Substitutions in a minibinder against a Colletotrichum acetyltransferase

The starting design is a helical minibinder of 90 residues, modelled against an acetyltransferase from Colletotrichum. All structures and changes in binding described here are predictions; none has been measured.

Target sequence: MPIEIRTALERDLKRCAEIGHVAFGKCAFNKIMFPGYEPKDGFLGLRTTDLVRQLRDDPTVRMFVAIDTERRSGCEIVGFAKWHVYQNGMPSSKTKLHSWGSSCNVEACNLVFGGVGEMRDRLIQGRPCIYLHILVTEPQYQHRGVGQNLLAFGIQESLRLELPAYLEATEAGHSLYQKAGFDDVEVHRADLTKFGGHRPCMTWGMIREPYSWFP

Starting binder: SSDEDDIIIAQDSDFMELLMILMMMLEAEGNDEEDAEEAMQKIIKKADSNENGTITVSEIVDILIENGLAKDEDAARALVEDAIRQARNR

Modelled complex:
């Protein structure tokens, strides 16, 4: 497949939000965190607007799309990555949130999202870094090098700026990042069994140092 | 912030989080997803049209009432203020 990586444009971002919605809709942990809530489009309009505002107004944001050049217009985007280049330091995460709304399991959301935020703050301590916030690929393009191609720009920025790269990996993405030279630093385990989960929600805090020889 | 203040909503990440929380609250009360989404987009357009990029709680409340998403001003204000509290939680 002829896959091209380019900088995202505003017109791409609705499609990027769609890919993200599909990628997260398969996760059993989302059903635990949002048990009675099944929006038709997963807040597609608001999520698109949010991405557009970030692209326009957040100078740390870098967005990239993966293009299948043989696919018809309107469907050619098959992957999306959002990086932050925090040269002046990563902002602190919000603390434990009461902010998940009445349609969600607040305790489950705080165990997963709040815990990952606390891990991020411990590992980075506000230091400058290159942060991978989002990496998603259409299911039929997974395991075809799209994810690796979307990582290349952030790894190059990490090397160019001499800043570490940081991310939080799900179980599904963990091996991709290990192969790209990211090392496990901490694992967060959210125990969701009291909410009906069958296994802990695992998230790995991973760092890649900016050394050109060793990934 | 104090309970007396109208909210000045700047162009920051808390604004979009507020709208996503508010949309979830509206849908949990049985409102149609498309109607709630339309109201959220109207709130964004209103904030963008205001010269300083802000919007007040009263303006958001008016949009909710005009779009049939709240029974009265007190109900709408309670939803909006609760969503703001959640979006600003430290």
């Amino acid at each position: 497949m002829p896959i091209e990586i380019r900088t995202a444009l505003e017109r791409d971002l609705k499609r990027c939000a769609e890919i993200g919605h599909v990628a997260f809709g398969k996760c059993a942990f989302n059903k635990i965190m949002f048990p009675g809530y099944e929006p038709k489009d997963g807040f597609l309009g608001l999520r698109t607007t949010d991405l557009v505002r970030q692209l326009r107004d957040d100078p740390t944001v870098r967005m990239f799309v993966a293009i299948d050049t043989e696919r018809r217009s309107g469907c050619e985007i098959v992957g999306f990555a959002k990086w932050h280049v925090y040269q002046n330091g990563m902002p602190s995460s919000k603390t434990k949130l009461h902010s998940w709304g009445s349609s969600c399991n607040v305790e489950a959301c705080n165990l997963v999202f709040g815990g990952v935020g606390e891990m991020r703050d411990r590992l980075i301590q506000g230091r400058p870094c290159i942060y991978l916030h989002i990496l998603v690929t259409e299911p039929q393009y997974q395991h075809r090098g799209v994810g690796q191609n979307l990582l290349a720009f952030g790894i190059q920025e990490s090397l160019r700026l001499e800043l570490p790269a940081y991310l939080e990996a799900t179980e599904a993405g963990h091996s991709l990042y290990q192969k790209a030279g990211f090392d496990d630093v901490e694992v967060h385990r959210a125990d969701l069994t009291k909410f009906g989960g069958h296994r802990p929600c695992m998230t790995w805090g991973m760092i890649r140092e900016p050394y050109s020889w060793f990934p | 912030s104090s309970d007396e203040d109208d909210i000045i909503i700047a162009q920051d990440s808390d604004f979009m989080e507020l709208l996503m929380i508010l949309m979830m609250m509206l849908e949990a009360e049985g409102n149609d997803e498309e109607d709630a989404e339309e109201a959220m987009q109207k709130i964004i357009k209103k904030a963008d049209s205001n010269e300083n990029g802000t919007i007040t709680v009263s303006e958001i409340v008016d949009i909710l009432i005009e779009n049939g998403l709240a029974k009265d001003e007190d109900a709408a204000r309670a939803l909006v203020e609760d969503a703001i509290r959640q979006a600003r939680n430290r």

Binder helix 1 lays M16, L19, M20 and M23 against L46 in a target helix, while M24 reaches target F43 and W100, and D14 and E17 form salt bridges with target K94. On helix 2, E33, E37 and Q41 hydrogen bond to the target backbone between K40 and L46. The binder's C-terminal end meets the target loop from K94 to S99.

Each mutant is made from, and compared with, the reference: the best design up to that point. Substituted residues are the binder's, and the residues they contact are the target's.

(1) The A28→E/E37→D mutant shows much poorer predicted binding. In the reference, A28 at the end of helix 1 grazes S102 and S103, and E37 on helix 2 lies against G45 and hydrogen bonds to the L46 backbone. The mutant cannot be placed reliably on the target, and neither substitution can be singled out.

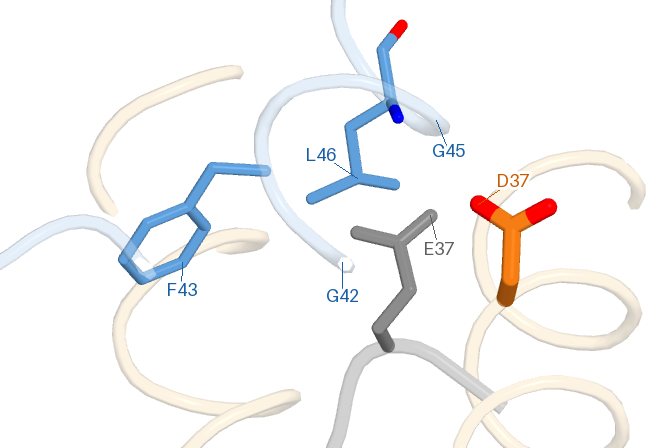
E37→D near target G42, F43, G45 and L46, with the old side chain in gray, the new one in orange and target residues in blue. Here and below, any dashes link polar atoms that lie close in one sampled model; the text goes by what most predictions agree on, which may be fewer bonds.

(2) M16→F probably gives a much weaker binder. M16, on helix 1, rests against L46, T49, D50 and R53. A rigid ring replaces a flexible chain, but no dependable complex emerges to show why that matters here.

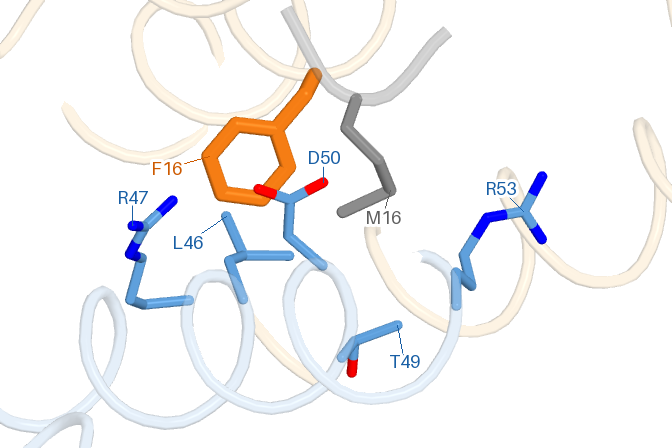
M16→F beside target L46, T49, D50 and R53.

(3) Introducing E17→L/M20→I/M40→L sharply lowers predicted affinity. The reference has a salt bridge from E17 to K94, M20 against L46, R47 and D50, and M40 against L46. The mutant's placement is uncertain; losing the charge or branching the side chains around L46 could each contribute.

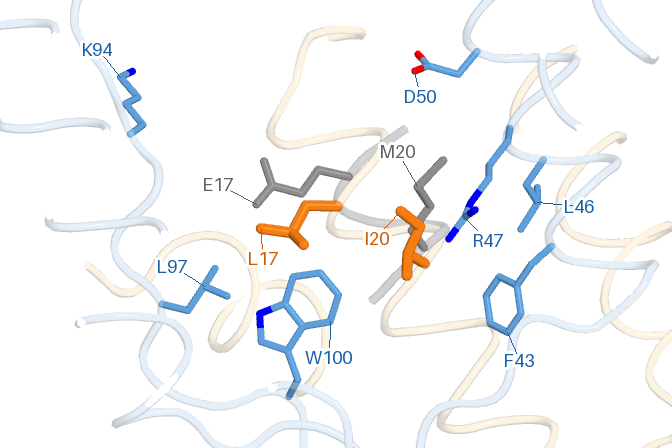
M20→I and E17→L with target L46, R47, D50 and K94.

(4) Mutant A28→E is predicted to be affinity-lowering, though less so than mutant 1. The glutamate touches G101 in place of alanine's light contact with S102 and S103, and binder Q86 loses S99. A long, charged side chain may disturb how this target loop meets the binder.

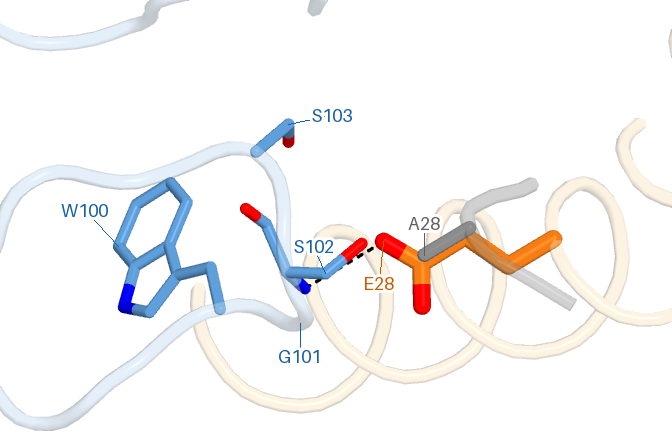
A28→E beside the target loop from W100 to S103.

(5) The M16→F/M20→F mutant shows better predicted binding and becomes the reference. F16 keeps the methionine's partners, F20 adds F43 to L46, R47 and D50, and binder E27 gains P39. The rings plausibly cover the surface around L46 more fully. Since F16 alone fares badly, its effect evidently depends on position 20, one helical turn away.

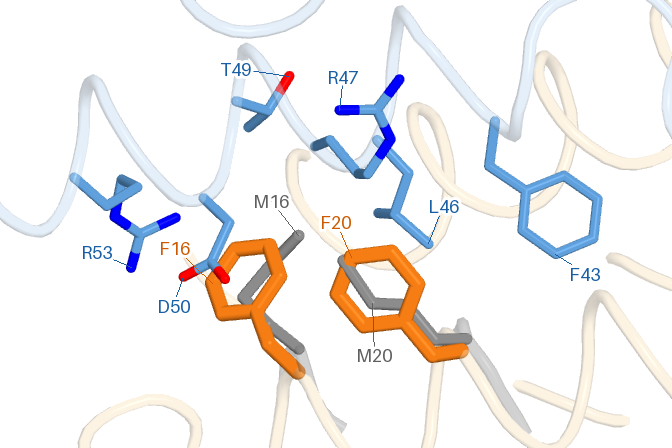
M16→F and M20→F with target F43, L46, R47, D50 and R53.

(6) E17→R/F20→E/E37→I is expected to bind far more weakly, and yields no trustworthy complex. Position 17 would turn a salt bridge with K94 into repulsion, position 20 would put a charge beside L46 and D50, and isoleucine cannot replace E37's hydrogen bond to the L46 backbone. Any of these could be responsible.

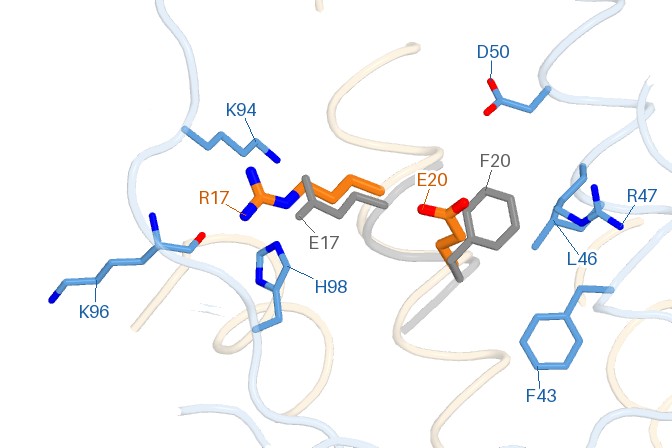
F20→E and E17→R, overlaid on the reference pose, with target L46, D50, K94 and H98.

(7) Introducing F16→M/F20→L lowers predicted affinity. M16 touches the same residues as F16, but L20 keeps only L46, giving up F43, R47 and D50. This points to leucine's shorter reach, although the substitutions are not separated.

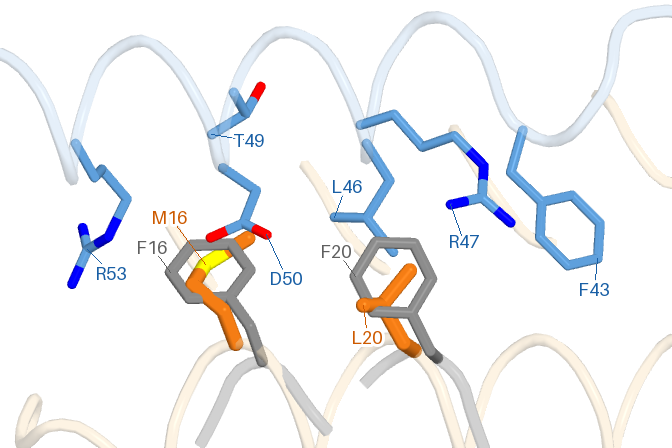
F16→M and F20→L with target F43, L46, R47 and D50.

(8) Mutant M24→F/E27→V is computed to be affinity-enhancing and is carried forward. On helix 1, F24 retains methionine's contacts with Y37, F43 and W100, while V27 only brushes F43, where E27 met both P39 and F43. Binder E33 loses a hydrogen bond to the F43 backbone. The contacts alone do not explain the gain; a ring among aromatic neighbors, or one less charge beside them, may help.

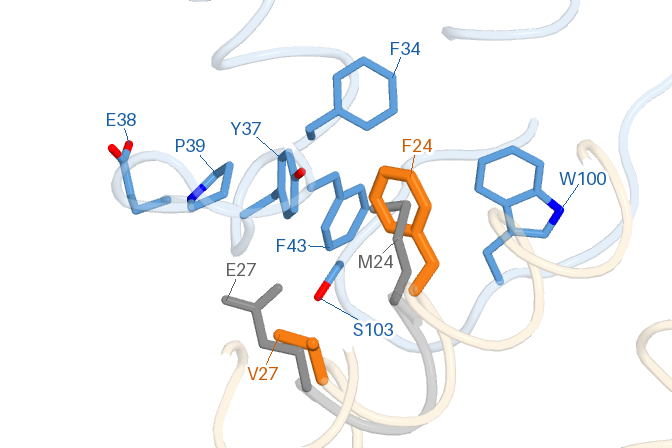
M24→F and E27→V with target Y37, P39, F43 and W100.

(9) The F24→G/Q41→L mutant shows much poorer predicted binding. Glycine leaves Y37 and F43 and scarcely reaches W100. On helix 2, L41 touches L46 but forfeits glutamine's hydrogen bonds to T49 and the G45 backbone. Binder F20 also trades F43 and D50 for W100. Both the vacated aromatic patch and the lost polar anchor are likely costs.

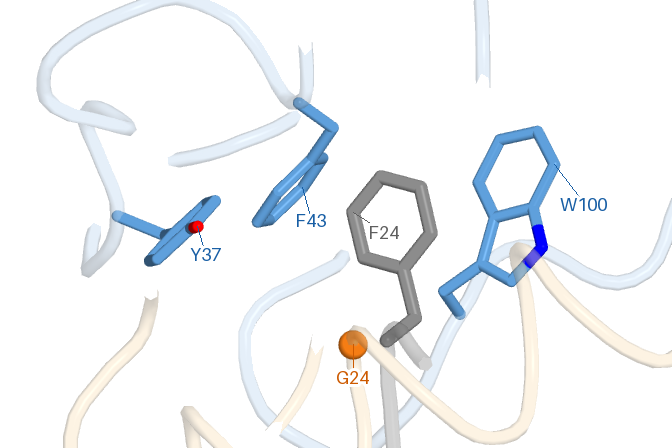
F24→G with target Y37, F43 and W100.

(10) E37→D probably makes a better binder, and it becomes the reference. The shorter acid keeps the G45 contact and the hydrogen bond to the L46 backbone. Elsewhere, binder Q11 bonds to R53, D32 pairs with target K40 and E33 meets F43, while E17 loses its salt bridge to K94. Aspartate may let helix 2 settle more favorably. Its failure in mutant 1 came alongside A28→E and in a different background.

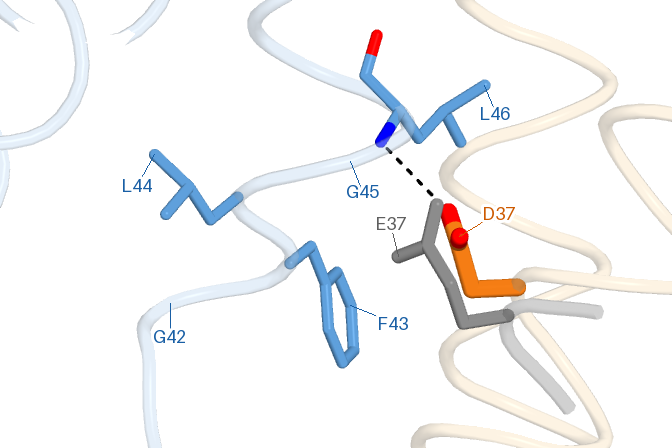
E37→D with target F43, L44, G45 and L46.

(11) Introducing Q11→R/D12→T/M23→A raises predicted affinity, and all three are retained. In the loop before helix 1, R11 exchanges a hydrogen bond to R53 for a salt bridge with D57, despite nearby R56. T12 grazes R53, where D12 had no steady partner. A23 keeps F43 but releases L46. Binder E33 gains the G42 backbone and D37 gains F43, although F20 loses F43 and D48 loses its salt bridge to R53. The new charge pair and the room left by alanine are both possible causes.

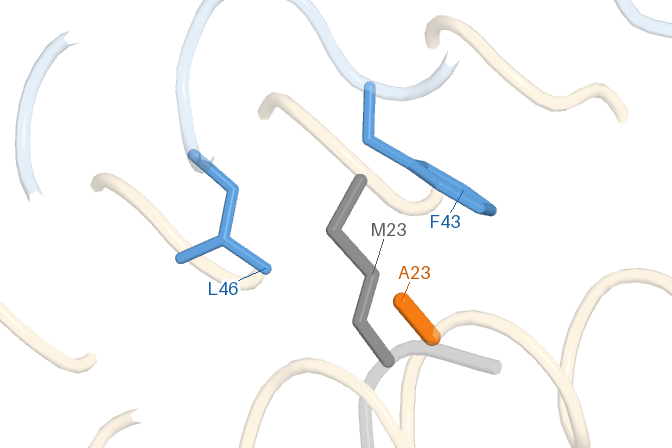
M23→A with target F43 and L46.

(12) Mutant A23→I/M25→Y is predicted to be strongly affinity-lowering. In the reference, these helix 1 positions touch F43 and W100, respectively. No reliable arrangement is found for the mutant. Methionine was accommodated at 23 earlier, so size alone is an unlikely explanation; isoleucine's branching or the tyrosine ring may interfere.

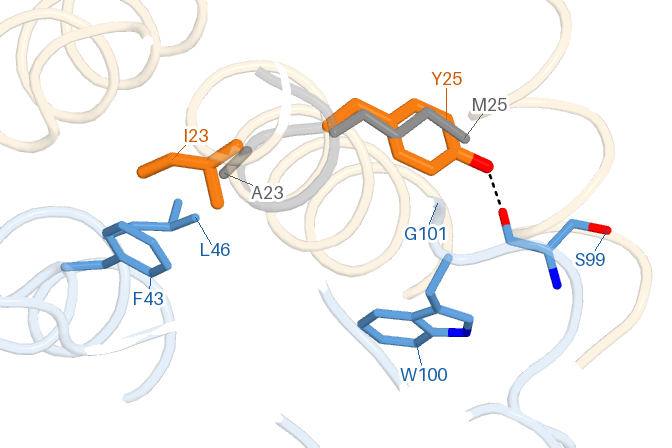
M25→Y and A23→I with target F43, L46 and W100.

(13) The E33→Q mutant shows much poorer predicted binding. E33, on helix 2, nestles into a target loop, hydrogen bonding to Y37 and to the backbone from K40 to F43. Glutamine retains only a contact with F43. As the two are nearly identical in size, the loop appears to need a carboxylate to accept bonds from its backbone amides, even with target D41 close by.

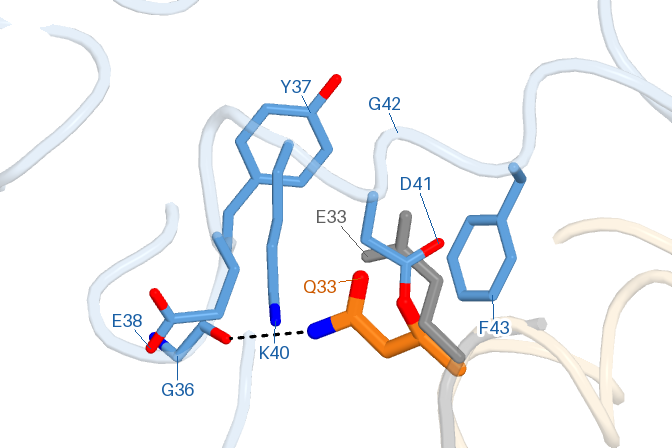
E33→Q with target Y37 and the loop from K40 to F43.

(14) F16→Q/E33→Q is likely to be a far weaker binder. Besides neutralizing position 33, it replaces the ring against L46, T49, D50 and R53 with a polar chain, and the complex is no longer modelled with confidence. E33→Q is already damaging alone, so the share due to Q16 is unclear.

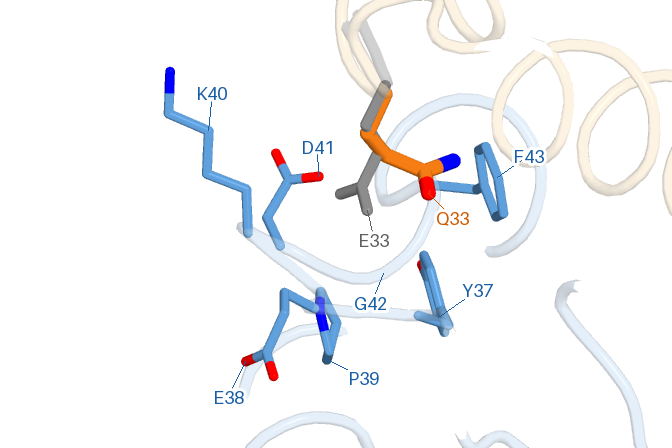
E33→Q, overlaid on the reference pose, with target residues Y37 to F43.

(15) Introducing A28→E/Q41→L greatly reduces predicted affinity. E28 gains hydrogen bonds to S102 and the S103 backbone, which alanine only skimmed, but binder Q86 loses H98 and S99, echoing mutant 4. L41 still touches G45 without bonding to it or to T49. The new hydrogen bonds apparently do not repay those lost.

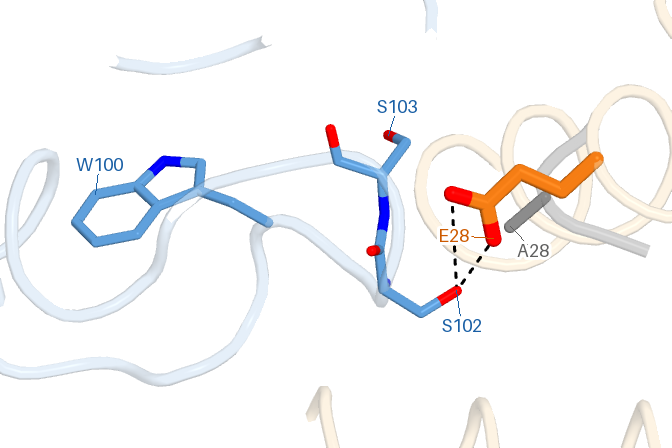
A28→E with target W100, S102 and S103.

(16) Mutant A36→Q/M40→F is computed to be strongly affinity-lowering. On helix 2, Q36 leans on F43 more than alanine did, and F40 keeps methionine's contact with L46. However, binder D37 loses its hydrogen bond to the L44 backbone and Q41 loses some contact with G45, suggesting that the added bulk shifts the helix.

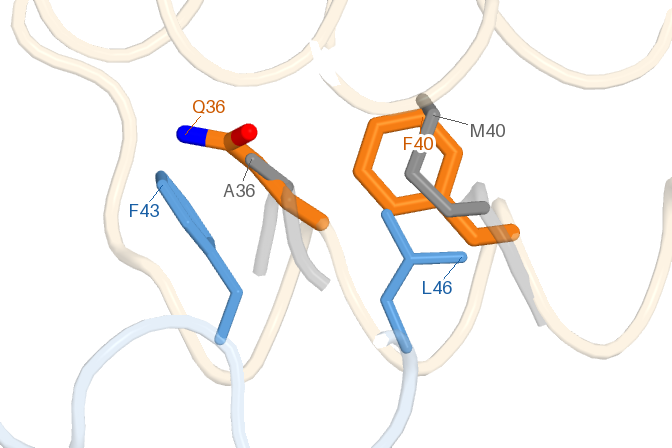
M40→F and A36→Q with target F43 and L46.

(17) The R11→Y/Q86→I mutant shows poorer predicted binding. Y11 only skims R53 and D57, losing the salt bridge. On helix 4, I86 gives up glutamine's contact with H98 and its hydrogen bond to the S99 backbone. Both edges of the interface lose a polar interaction, and either loss may matter.

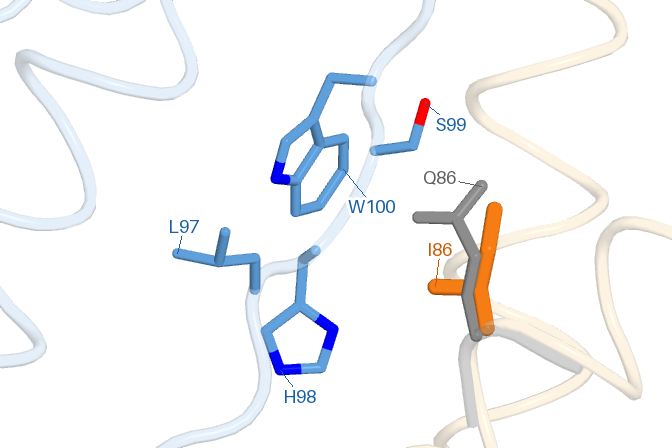
Q86→I with target H98, S99 and W100.

(18) E33→S probably weakens binding, though less than glutamine does. Serine only brushes K40, D41 and F43 and makes none of glutamate's hydrogen bonds. This again suggests a need for the carboxylate; the contacts do not explain why serine costs less.

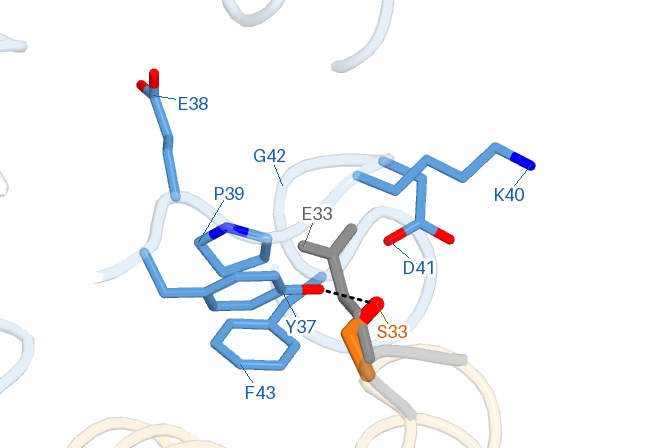
E33→S with target residues Y37 to F43.

The best design overall is mutant 11, which carries Q11→R/D12→T/M16→F/M20→F/M23→A/M24→F/E27→V/E37→D. It has a confidently modelled interface and is predicted to bind far better than the starting design.

Final binder: SSDEDDIIIARTSDFFELLFILAFMLVAEGNDEEDADEAMQKIIKKADSNENGTITVSEIVDILIENGLAKDEDAARALVEDAIRQARNR

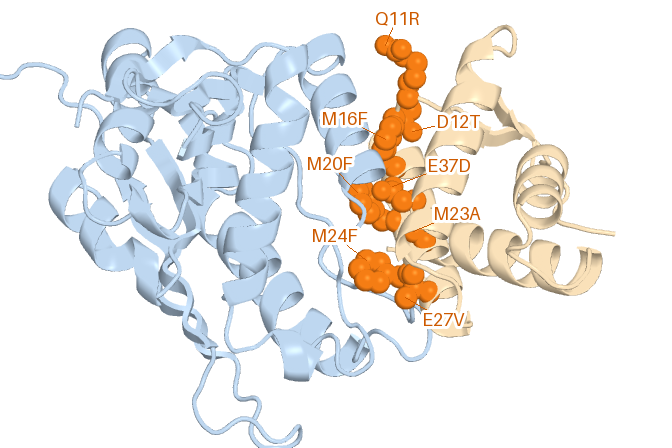
The final complex, with the target in pale blue, the binder in pale orange and side chains that differ from the start as orange spheres.

Against this target, the predictions favor a nonpolar face on helix 1: phenylalanines together at binder positions 16 and 20 over target L46, and another at 24 among target Y37, F43 and W100. Small side chains at 23 and 27 accompany these rings, though neither is tested alone. Helix 2 supplies polar groups that grip the target backbone. The clearest preferences are glutamate at 33, for the K40–F43 loop, and aspartate at 37, for L44–L46. Tests in combination also support glutamine at 41 for G45 and T49, arginine at 11 for D57, and glutamine at 86 for S99.

The predictions disfavor neutralizing position 33, placing glutamate at 28 and introducing F16 beside M20. With less certainty about the individual substitutions, they also argue against shrinking 20 or 24, putting leucine at 41, and enlarging 36 and 40 together.